Designing a minibinder against the flagellar protein FliJ

The surface that the binder covered on FliJ was largely helical, formed by a stretch near the start of the chain and a second stretch much further along. It offered leucine, valine, methionine and tyrosine side chains for nonpolar packing, with positively charged arginine and lysine among them. The binder was a 63-residue miniprotein with three helices.

Target sequence: MSTRLETLQRLMNLYAAVEQMHSTELQRLTTAVREAQQAIAVEQCAAQVARIDGRKALTEGDRVGWMMSETQQETAGWRRQKLEEVRVGREELSDAAREQYVASRLKKEQMKRVFEEMEARAQMEEGRRVQSSSDDLFLSRRRWTDAKEKTEEREEMKAS

Starting binder sequence: DYLEQIKELREDFKEGEGDISESLEEDFEVVAEAFKSGQPKIPLEALDEIAEEILKYAKKKKK

Computed backbone of the complex, before any changes:
Amino acid sequence: MSTRLETLQRLMNLYAAVEQMHSTELQRLTTAVREAQQAIAVEQCAAQVARIDGRKALTEGDRVGWMMSETQQETAGWRRQKLEEVRVGREELSDAAREQYVASRLKKEQMKRVFEEMEARAQMEEGRRVQSSSDDLFLSRRRWTDAKEKTEEREEMKAS
Amino acid sequence: DYLEQIKELREDFKEGEGDISESLEEDFEVVAEAFKSGQPKIPLEALDEIAEEILKYAKKKKK
């Protein structure tokens, strides 16, 4: 059987789980964007190497080498264009995931504040109920407990 | 797990309120299915509706 605060704690735990799942998805998509960027950089480097090889082939009169370098540059260009399409799509997904994460984080923090407010109110209401329905029995027990603790403190001070 | 926490949350609401609307039953099912399937897009709207009803109930019973 659960109290009202335990119910709110469960709800808060679910919001925290949702935030974490959105955070993990955002991290996955951010990594996917980075991988596409790295693949694009690889193709840019391949095109640069092909240009260097082509200039060398022209200088040396190597017709086949020059034709191969032109093909390699075209192939790298086409691959880069396809990879840019992939990167743009992944960035769109990453942006949407970021908005979801921010929304879920705000909801988790709102729920946390609600829980803390309800916890504080429940403690105040519990204190009021105990105070208003208390009689000499509760006050006598507190006085006896306090006196016992003071006596034990004095005995410890003497011994030290 | 989280599926057990959702079930317990539903039962806590039923014990306190006594009844759950059909709309709220759908919200519990949507949230449970999202966690069960591991969907990266958890339906925050359904969870928010559950939270609103729990908070209305908590305020109503406050004395």

All structures and binding effects described here were computed, and none was measured.

In the starting model, the binder's first helix lay against target Thr7, Arg10, Leu14 and Ala17. Phe35, on its second helix, rested on target Leu14, Ala17, Val18 and Met21, while its third helix ran past target Leu11, Tyr15 and Lys107. Each variant was made from the best design so far, called the reference, and compared with it. Edits always refer to binder residues.

Leu44Phe left the binder's predicted hold on the target looser than that of the starting design. On the third helix, Leu44 had packed against target Tyr15, Ala103, Ser104 and Lys107. Phenylalanine kept Ser104 and Lys107 but lost Tyr15 and Ala103. Both side chains are nonpolar, so shape was the likelier problem, since a rigid ring cannot always settle where a branched chain does. The edit was dropped.

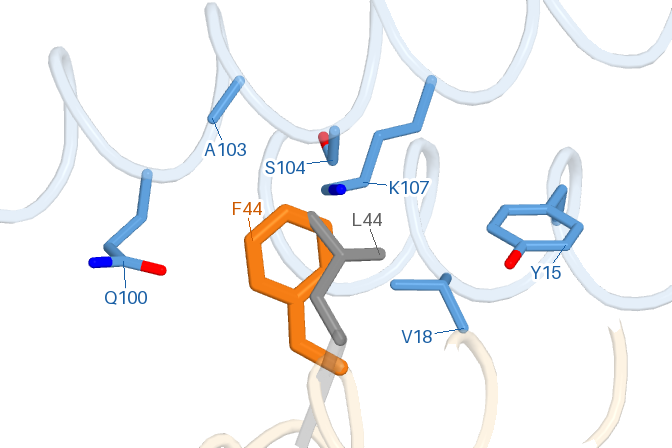
Leu44Phe beside target Tyr15, Ala103, Ser104 and Lys107, with the old side chain in gray, the new one in orange and target residues in blue. Here and below, any dashes link polar atoms that lie close in one sampled model; the discussion ignores those that don't recur across predictions.

Ile42Val, Pro43Ala and Ala58Leu, all on the third helix, together made a stronger predicted binder. Ala58 had only grazed target Arg4 and Met118, whereas the longer leucine packed against Arg4 and Leu8. Valine at 42 gave up isoleucine's contacts with target Val18 and Met21, and Ala43 brushed Val18, where proline had made no lasting contact. Nearby, binder Pro40 shifted from target Glu25 to Met21 and His22, and Leu44 exchanged Ala103 for Val18. Binder Tyr2 lost target Leu14. Extra nonpolar packing at 58 may have helped, as may the resettling of the helix, but no edit could be credited alone. All three were carried forward in the new reference.

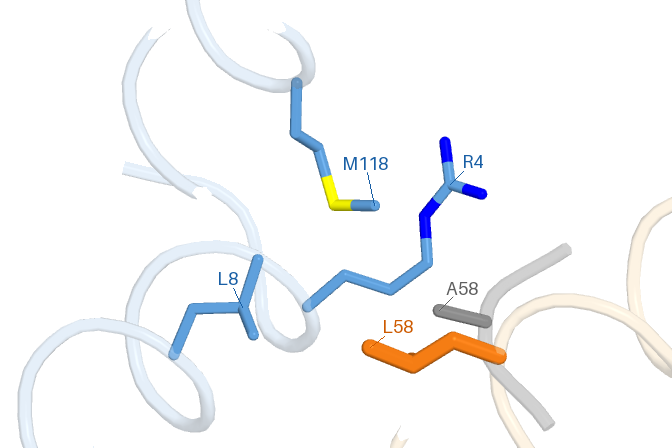
Ala58Leu with target Arg4, Leu8 and Met118.

Relative to this reference, Lys62Ser seemed to leave modelled complex formation unaffected. Lys62, near the binder's C-terminus, had sat close to the like charge of target Arg121. Serine removed that pairing and lightly touched target Arg4. Repulsion between flexible, exposed side chains is often weak, which may explain why relieving it brought nothing. Lysine stayed.

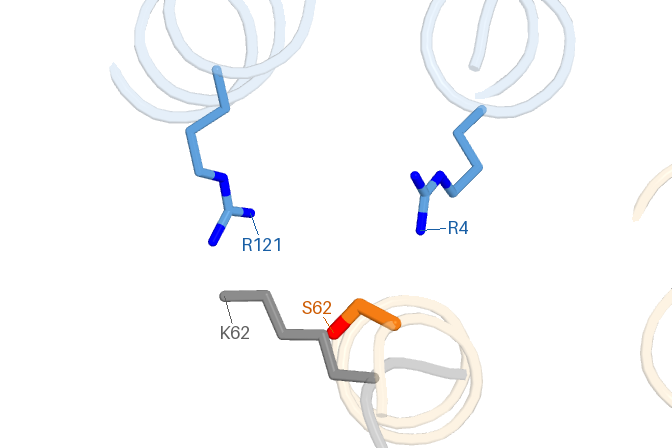
Lys62Ser with target Arg4 and Arg121.

The Lys61Ile form was predicted to perform on a par with the reference. At this end of the third helix, lysine had skimmed target Arg4, and isoleucine packed against it more fully. The carbon stem of an arginine can support a nonpolar neighbor, but a contact so near the edge of the interface apparently counted for little. The edit was not kept.

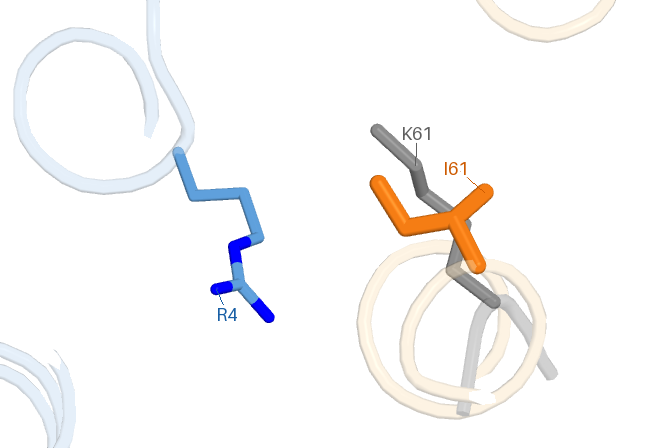
Lys61Ile next to target Arg4.

Lys41Asn amounted to a neutral change in predicted binding. Lys41, near the start of the third helix, had packed against target Gln100. Asparagine preserved that contact and added a hydrogen bond to His22, while binder Lys62 came to rest on target Arg4. An exposed hydrogen bond largely replaces one with water, so the net gain may have been negligible. The reference was unchanged.

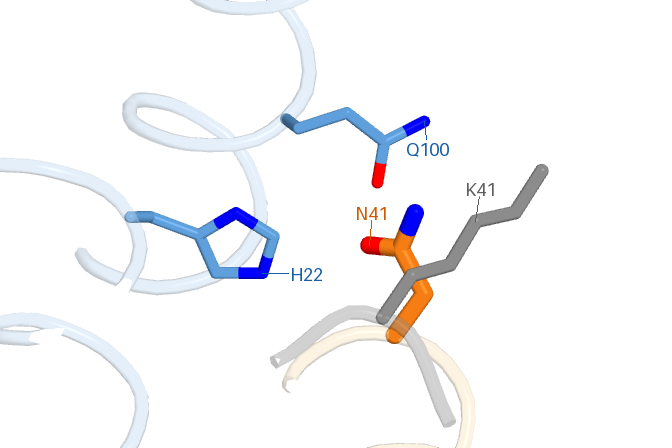
Lys41Asn with target His22 and Gln100.

Leu44Ser left the computed hold on the target as it was. In the reference, Leu44 packed against target Tyr15, Val18, Ser104 and Lys107. The small, polar serine gave up that packing and formed a hydrogen bond to Lys107. Either the bond made up for the loss or the packing had been worth less than it appeared. Leucine was retained, although the position evidently did not require a large nonpolar residue.

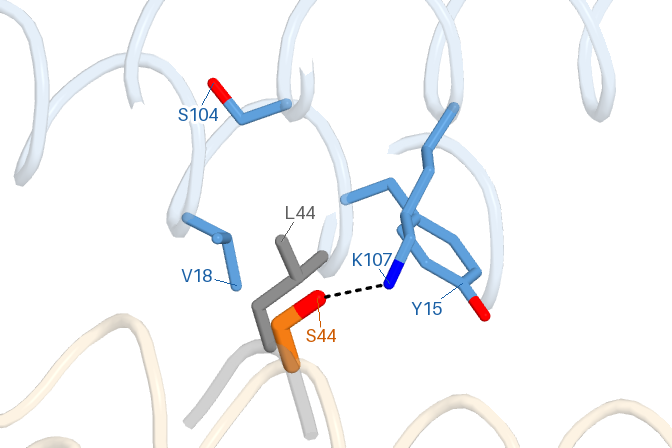
Leu44Ser among target Tyr15, Val18, Ser104 and Lys107.

Leu44Ile, Leu47His and Lys62Glu together made a far weaker predicted binder. The model could not place it reliably on the target, so there were no new contacts to interpret. Among these third-helix positions, 44 and 62 had each tolerated serine. Leu47 had lain against target Leu14 and Tyr15, and putting a polar histidine into that nonpolar contact was a plausible cause, though it was never tested alone. All three edits were discarded.

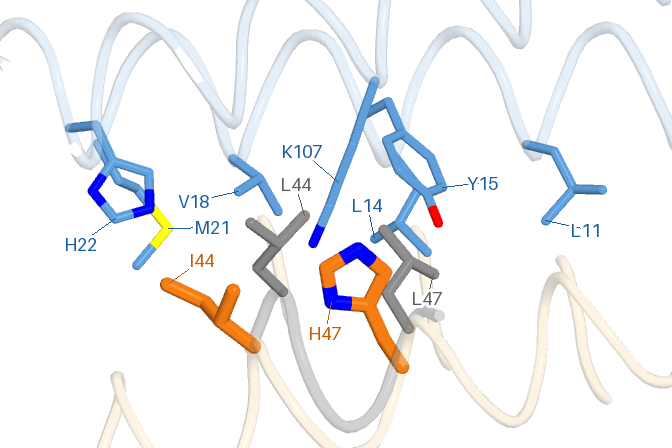
Leu44Ile and Leu47His near target Leu14, Tyr15, Val18 and Lys107.

Leu58Lys appeared neither to favor nor to disfavor the modelled complex. Leucine had packed against target Arg4 and Leu8, and lysine packed against Arg4 and Met118. Binder Leu55 also gained target Phe115 and Met118, while Leu44 lost Lys107. Lysine's long carbon stem can stand in for a nonpolar side chain while its charge stays in solvent, so reach may have mattered more here than exact chemistry. Leu58 remained.

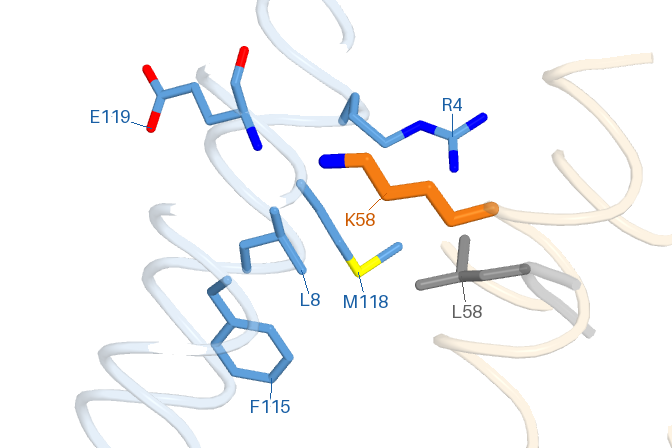
Leu58Lys with target Arg4, Leu8, Phe115 and Met118.

The form carrying Leu9Gln, Gln39Arg and Ala51Met performed far worse than the reference in the predictions. No trustworthy bound arrangement emerged. On the first helix, Leu9 had lightly touched target Thr7, Arg10, Leu11 and Leu14, and Gln39, in a loop, had grazed Met21. Ala51 on the third helix had fitted against target Leu11 and Tyr15. Methionine may have been too large for that spot, but the loss of nonpolar character at 9 or the new charge at 39 could also have been responsible. None was kept.

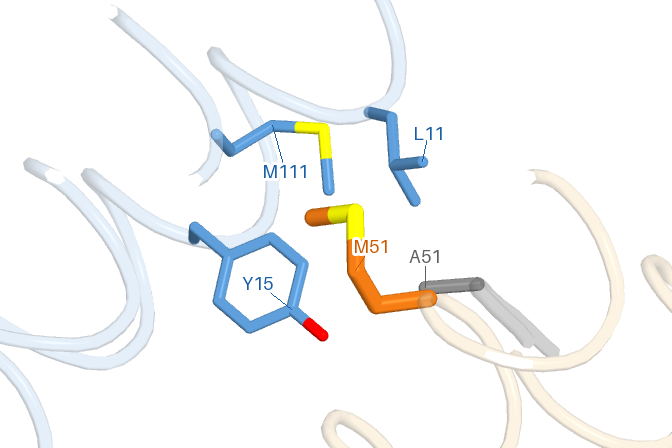
Ala51Met with target Leu11, Tyr15 and Met111, the variant being laid onto the earlier design's pose.

Gln5Asn, Glu8Thr and Leu44Phe added up to a neutral change in computed binding. On the first helix, asparagine at 5 kept target Leu14 and exchanged Asn13 for Arg10, while threonine at 8 packed against Arg10 as glutamate had. Phe44 retained leucine's partners and added target Ala103, but binder Asp48 no longer packed against Lys107. The ring was accommodated this time, although a cost at 44 could have been hidden by a gain from the other edits. The reference stood.

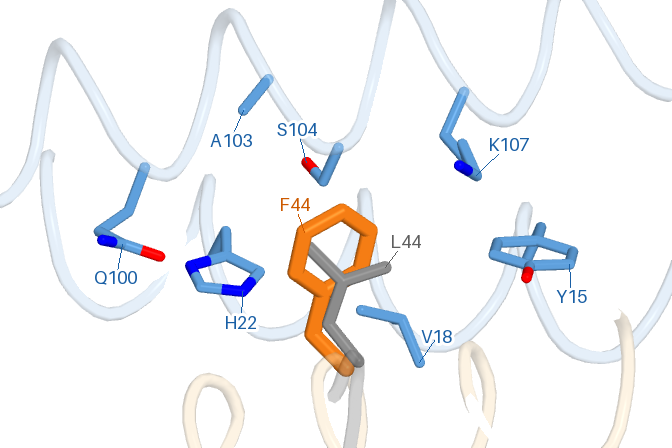
Leu44Phe with target Tyr15, Val18, Ala103, Ser104 and Lys107.

Glu8Asp, Ala51Val and Leu55Tyr left the predicted hold much looser. Some of the new contacts looked attractive, as Asp8 formed a salt bridge with target Arg10, and Val51 added Met111 to alanine's contacts with Leu11 and Tyr15. Further along the third helix, however, Tyr55 found no stable partner where leucine had brushed target Leu8, Met111 and Val114. Binder Leu58 lost target Leu8, and binder Asp12 came near the like charge of target Glu6. Added bulk at 51 or 55 may have pushed the helix out of its seat, although the edits were not separated. They were set aside.

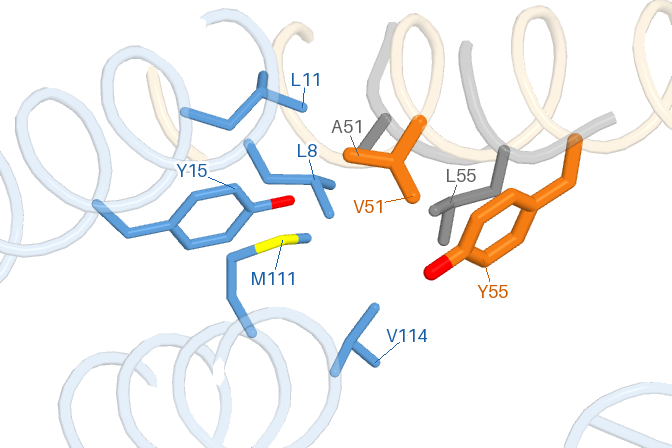
Ala51Val and Leu55Tyr with target Leu8, Leu11, Tyr15, Met111 and Val114.

Gln5Arg gave a much weaker binder in the model. Glutamine had packed against target Asn13 and Leu14, whereas arginine lay against Ala17. Binder Leu9 gained target Leu14 and Asp12 gained packing on Arg10, but Phe35 lost Leu14. A long, positive side chain was probably a poor match for the neighborhood of target Arg10, and the effects of accommodating it seemed to reach the second helix. The edit was dropped.

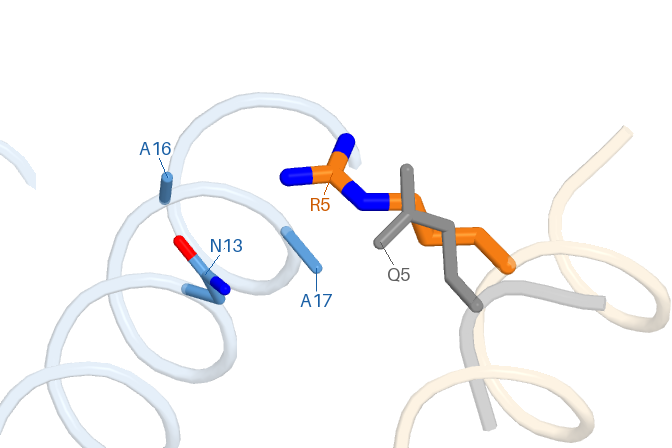
Gln5Arg near target Asn13, Ala16 and Ala17, with the old binder laid onto the new pose.

Phe35Ser seemed to disfavor complex formation strongly in the predictions. The phenylalanine had covered target Leu14, Ala17, Val18 and Met21, and serine made no consistent contact at all. Binder Pro40 also lost target Met21 and His22, and Leu44 lost Tyr15. Binder Tyr2 picked up Leu14 and Met21, without making good the loss. This single edit suggested that a large nonpolar side chain on the second helix anchored the surrounding interface. Phe35 was retained.

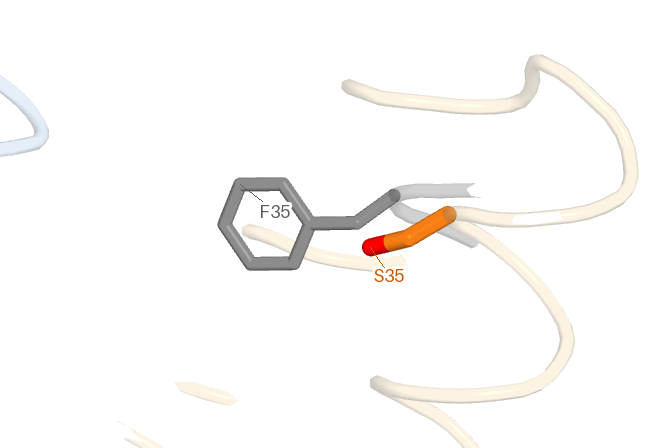
Phe35Ser, with the old binder laid onto the new pose and no target residue close enough to be drawn.

The Asp12His, Gln39Val and Asp48Asn form was predicted to perform far worse than the reference. Its position on the target was too uncertain to describe. Asp12 on the first helix had formed a salt bridge with target Arg10. Asp48 on the third had formed another with target Lys107, along with a hydrogen bond to Tyr15, while Gln39 had only brushed Met21. Removing both negative charges probably spoiled the match to a positive surface, but this variant could not apportion the blame. It was discarded.

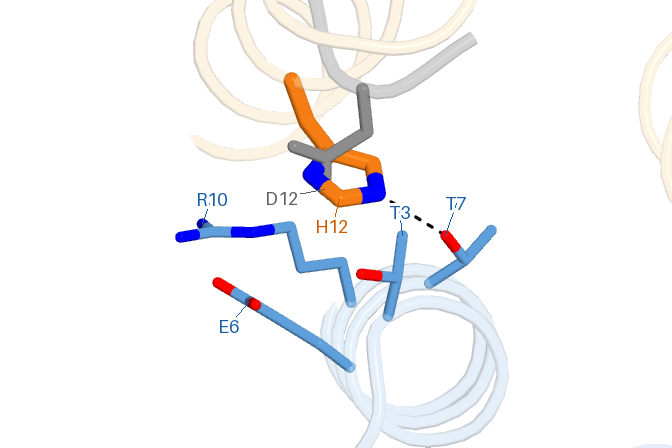
Asp12His with target Thr3, Glu6, Thr7 and Arg10.

Asp12His alone was a large predicted setback. Again the model found no dependable placement. Histidine is bulkier than aspartate and mostly uncharged at neutral pH, so it would be a poor substitute in the salt bridge with target Arg10. This edit was sufficient to account for the previous result, which therefore said little about positions 39 and 48. Asp12 stayed.

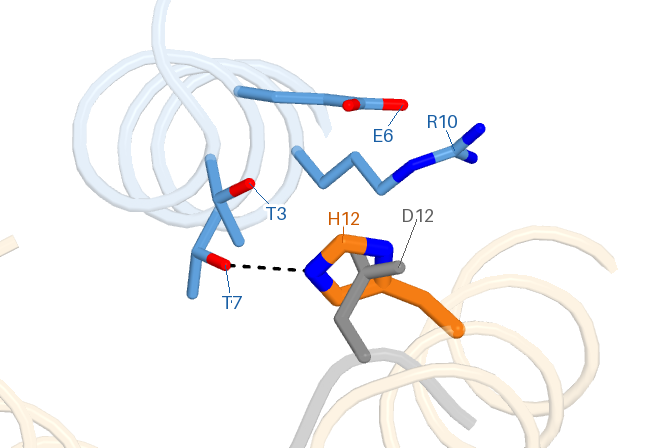
Asp12His as a single edit, beside target Thr3, Glu6, Thr7 and Arg10.

Gly38Met left the modelled hold on the target unchanged. In the loop between the second and third helices, glycine had scarcely reached target Met21, and methionine packed against it. The pairing was chemically reasonable, but any gain may have been offset by the cost of ordering a flexible side chain or replacing a loop glycine. The edit was not adopted.

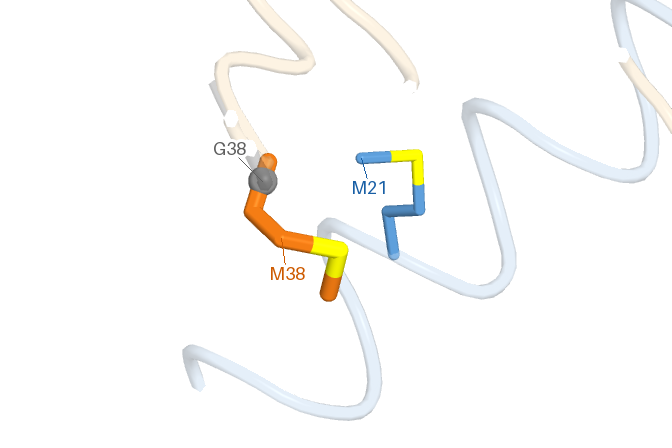
Gly38Met next to target Met21.

Gln5Asp made a stronger predicted binder. Glutamine had packed against target Asn13 and Leu14. Aspartate kept Leu14, formed a hydrogen bond to Asn13, and both packed against Arg10 and made a salt bridge with it. Binder Leu9 also gained packing on target Arg10, while Asp12 gave up its own salt bridge to that residue. Charge offered a consistent reading of position 5, since negative aspartate helped, positive arginine hurt, and uncharged asparagine had been part of a neutral combination. This variant became the reference.

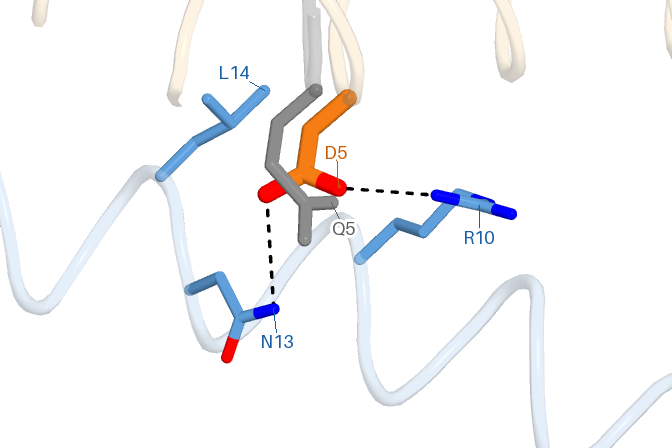
Gln5Asp with target Arg10, Asn13 and Leu14.

Relative to the new reference, Leu44Phe appeared to disfavor the computed complex strongly. Phenylalanine kept leucine's contacts with target Tyr15, Val18 and Ser104 and added Ala103 and Lys107. On the first helix, binder Tyr2 gained target Ala17, but Asp5 lost its hydrogen bond to Asn13. The ring may have shifted the binder slightly, though the contacts did not explain so large a drop. Leucine was kept.

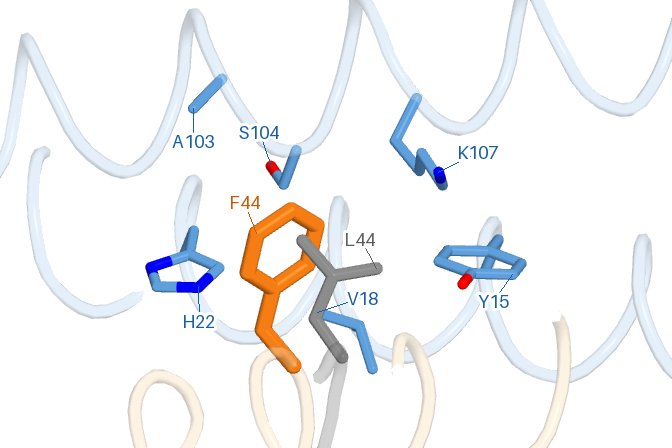
Leu44Phe in the Asp5 background, with target Tyr15, Val18, Ala103, Ser104 and Lys107.

The best design overall was therefore the one carrying Gln5Asp, Ile42Val, Pro43Ala and Ala58Leu. It was predicted to bind far better than the starting design, and its interface was modelled with confidence.

Final binder sequence: DYLEDIKELREDFKEGEGDISESLEEDFEVVAEAFKSGQPKVALEALDEIAEEILKYLKKKKK

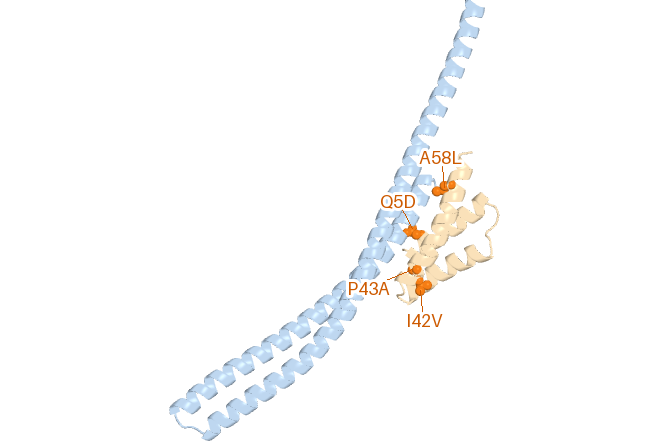
The whole final complex, with the target in pale blue, the binder in pale orange and the side chains that differ from the start as orange spheres.

The predictions favored a nonpolar center built on a large side chain at binder position 35, where phenylalanine covered target Leu14, Ala17, Val18 and Met21. Leu47 and the small Ala51 fitted around target Tyr15, and Leu55 and Leu58 extended the packing toward target Phe115, Met118, Arg4 and Leu8. Variants that made 47 polar or enlarged 51 or 55 fared badly, though always with other edits present. Position 58 accepted a long side chain, either leucine or lysine. Position 44 accepted leucine or serine, whereas phenylalanine was harmful both times it was tried alone.

Around that center, the predictions favored acidic residues facing the target's positive charges. Binder Asp5 paired with target Arg10 and Asn13, and Asp48 with Lys107 and Tyr15, although the contribution of Asp48 was never isolated. Asp12, which ended up hydrogen bonded to target Ser2, also appeared worth preserving. The clearest things to avoid were arginine at 5, histidine at 12 and a small polar residue at 35. Edits at the peripheral positions 38, 41, 61 and 62 brought no predicted benefit, even when they added contacts.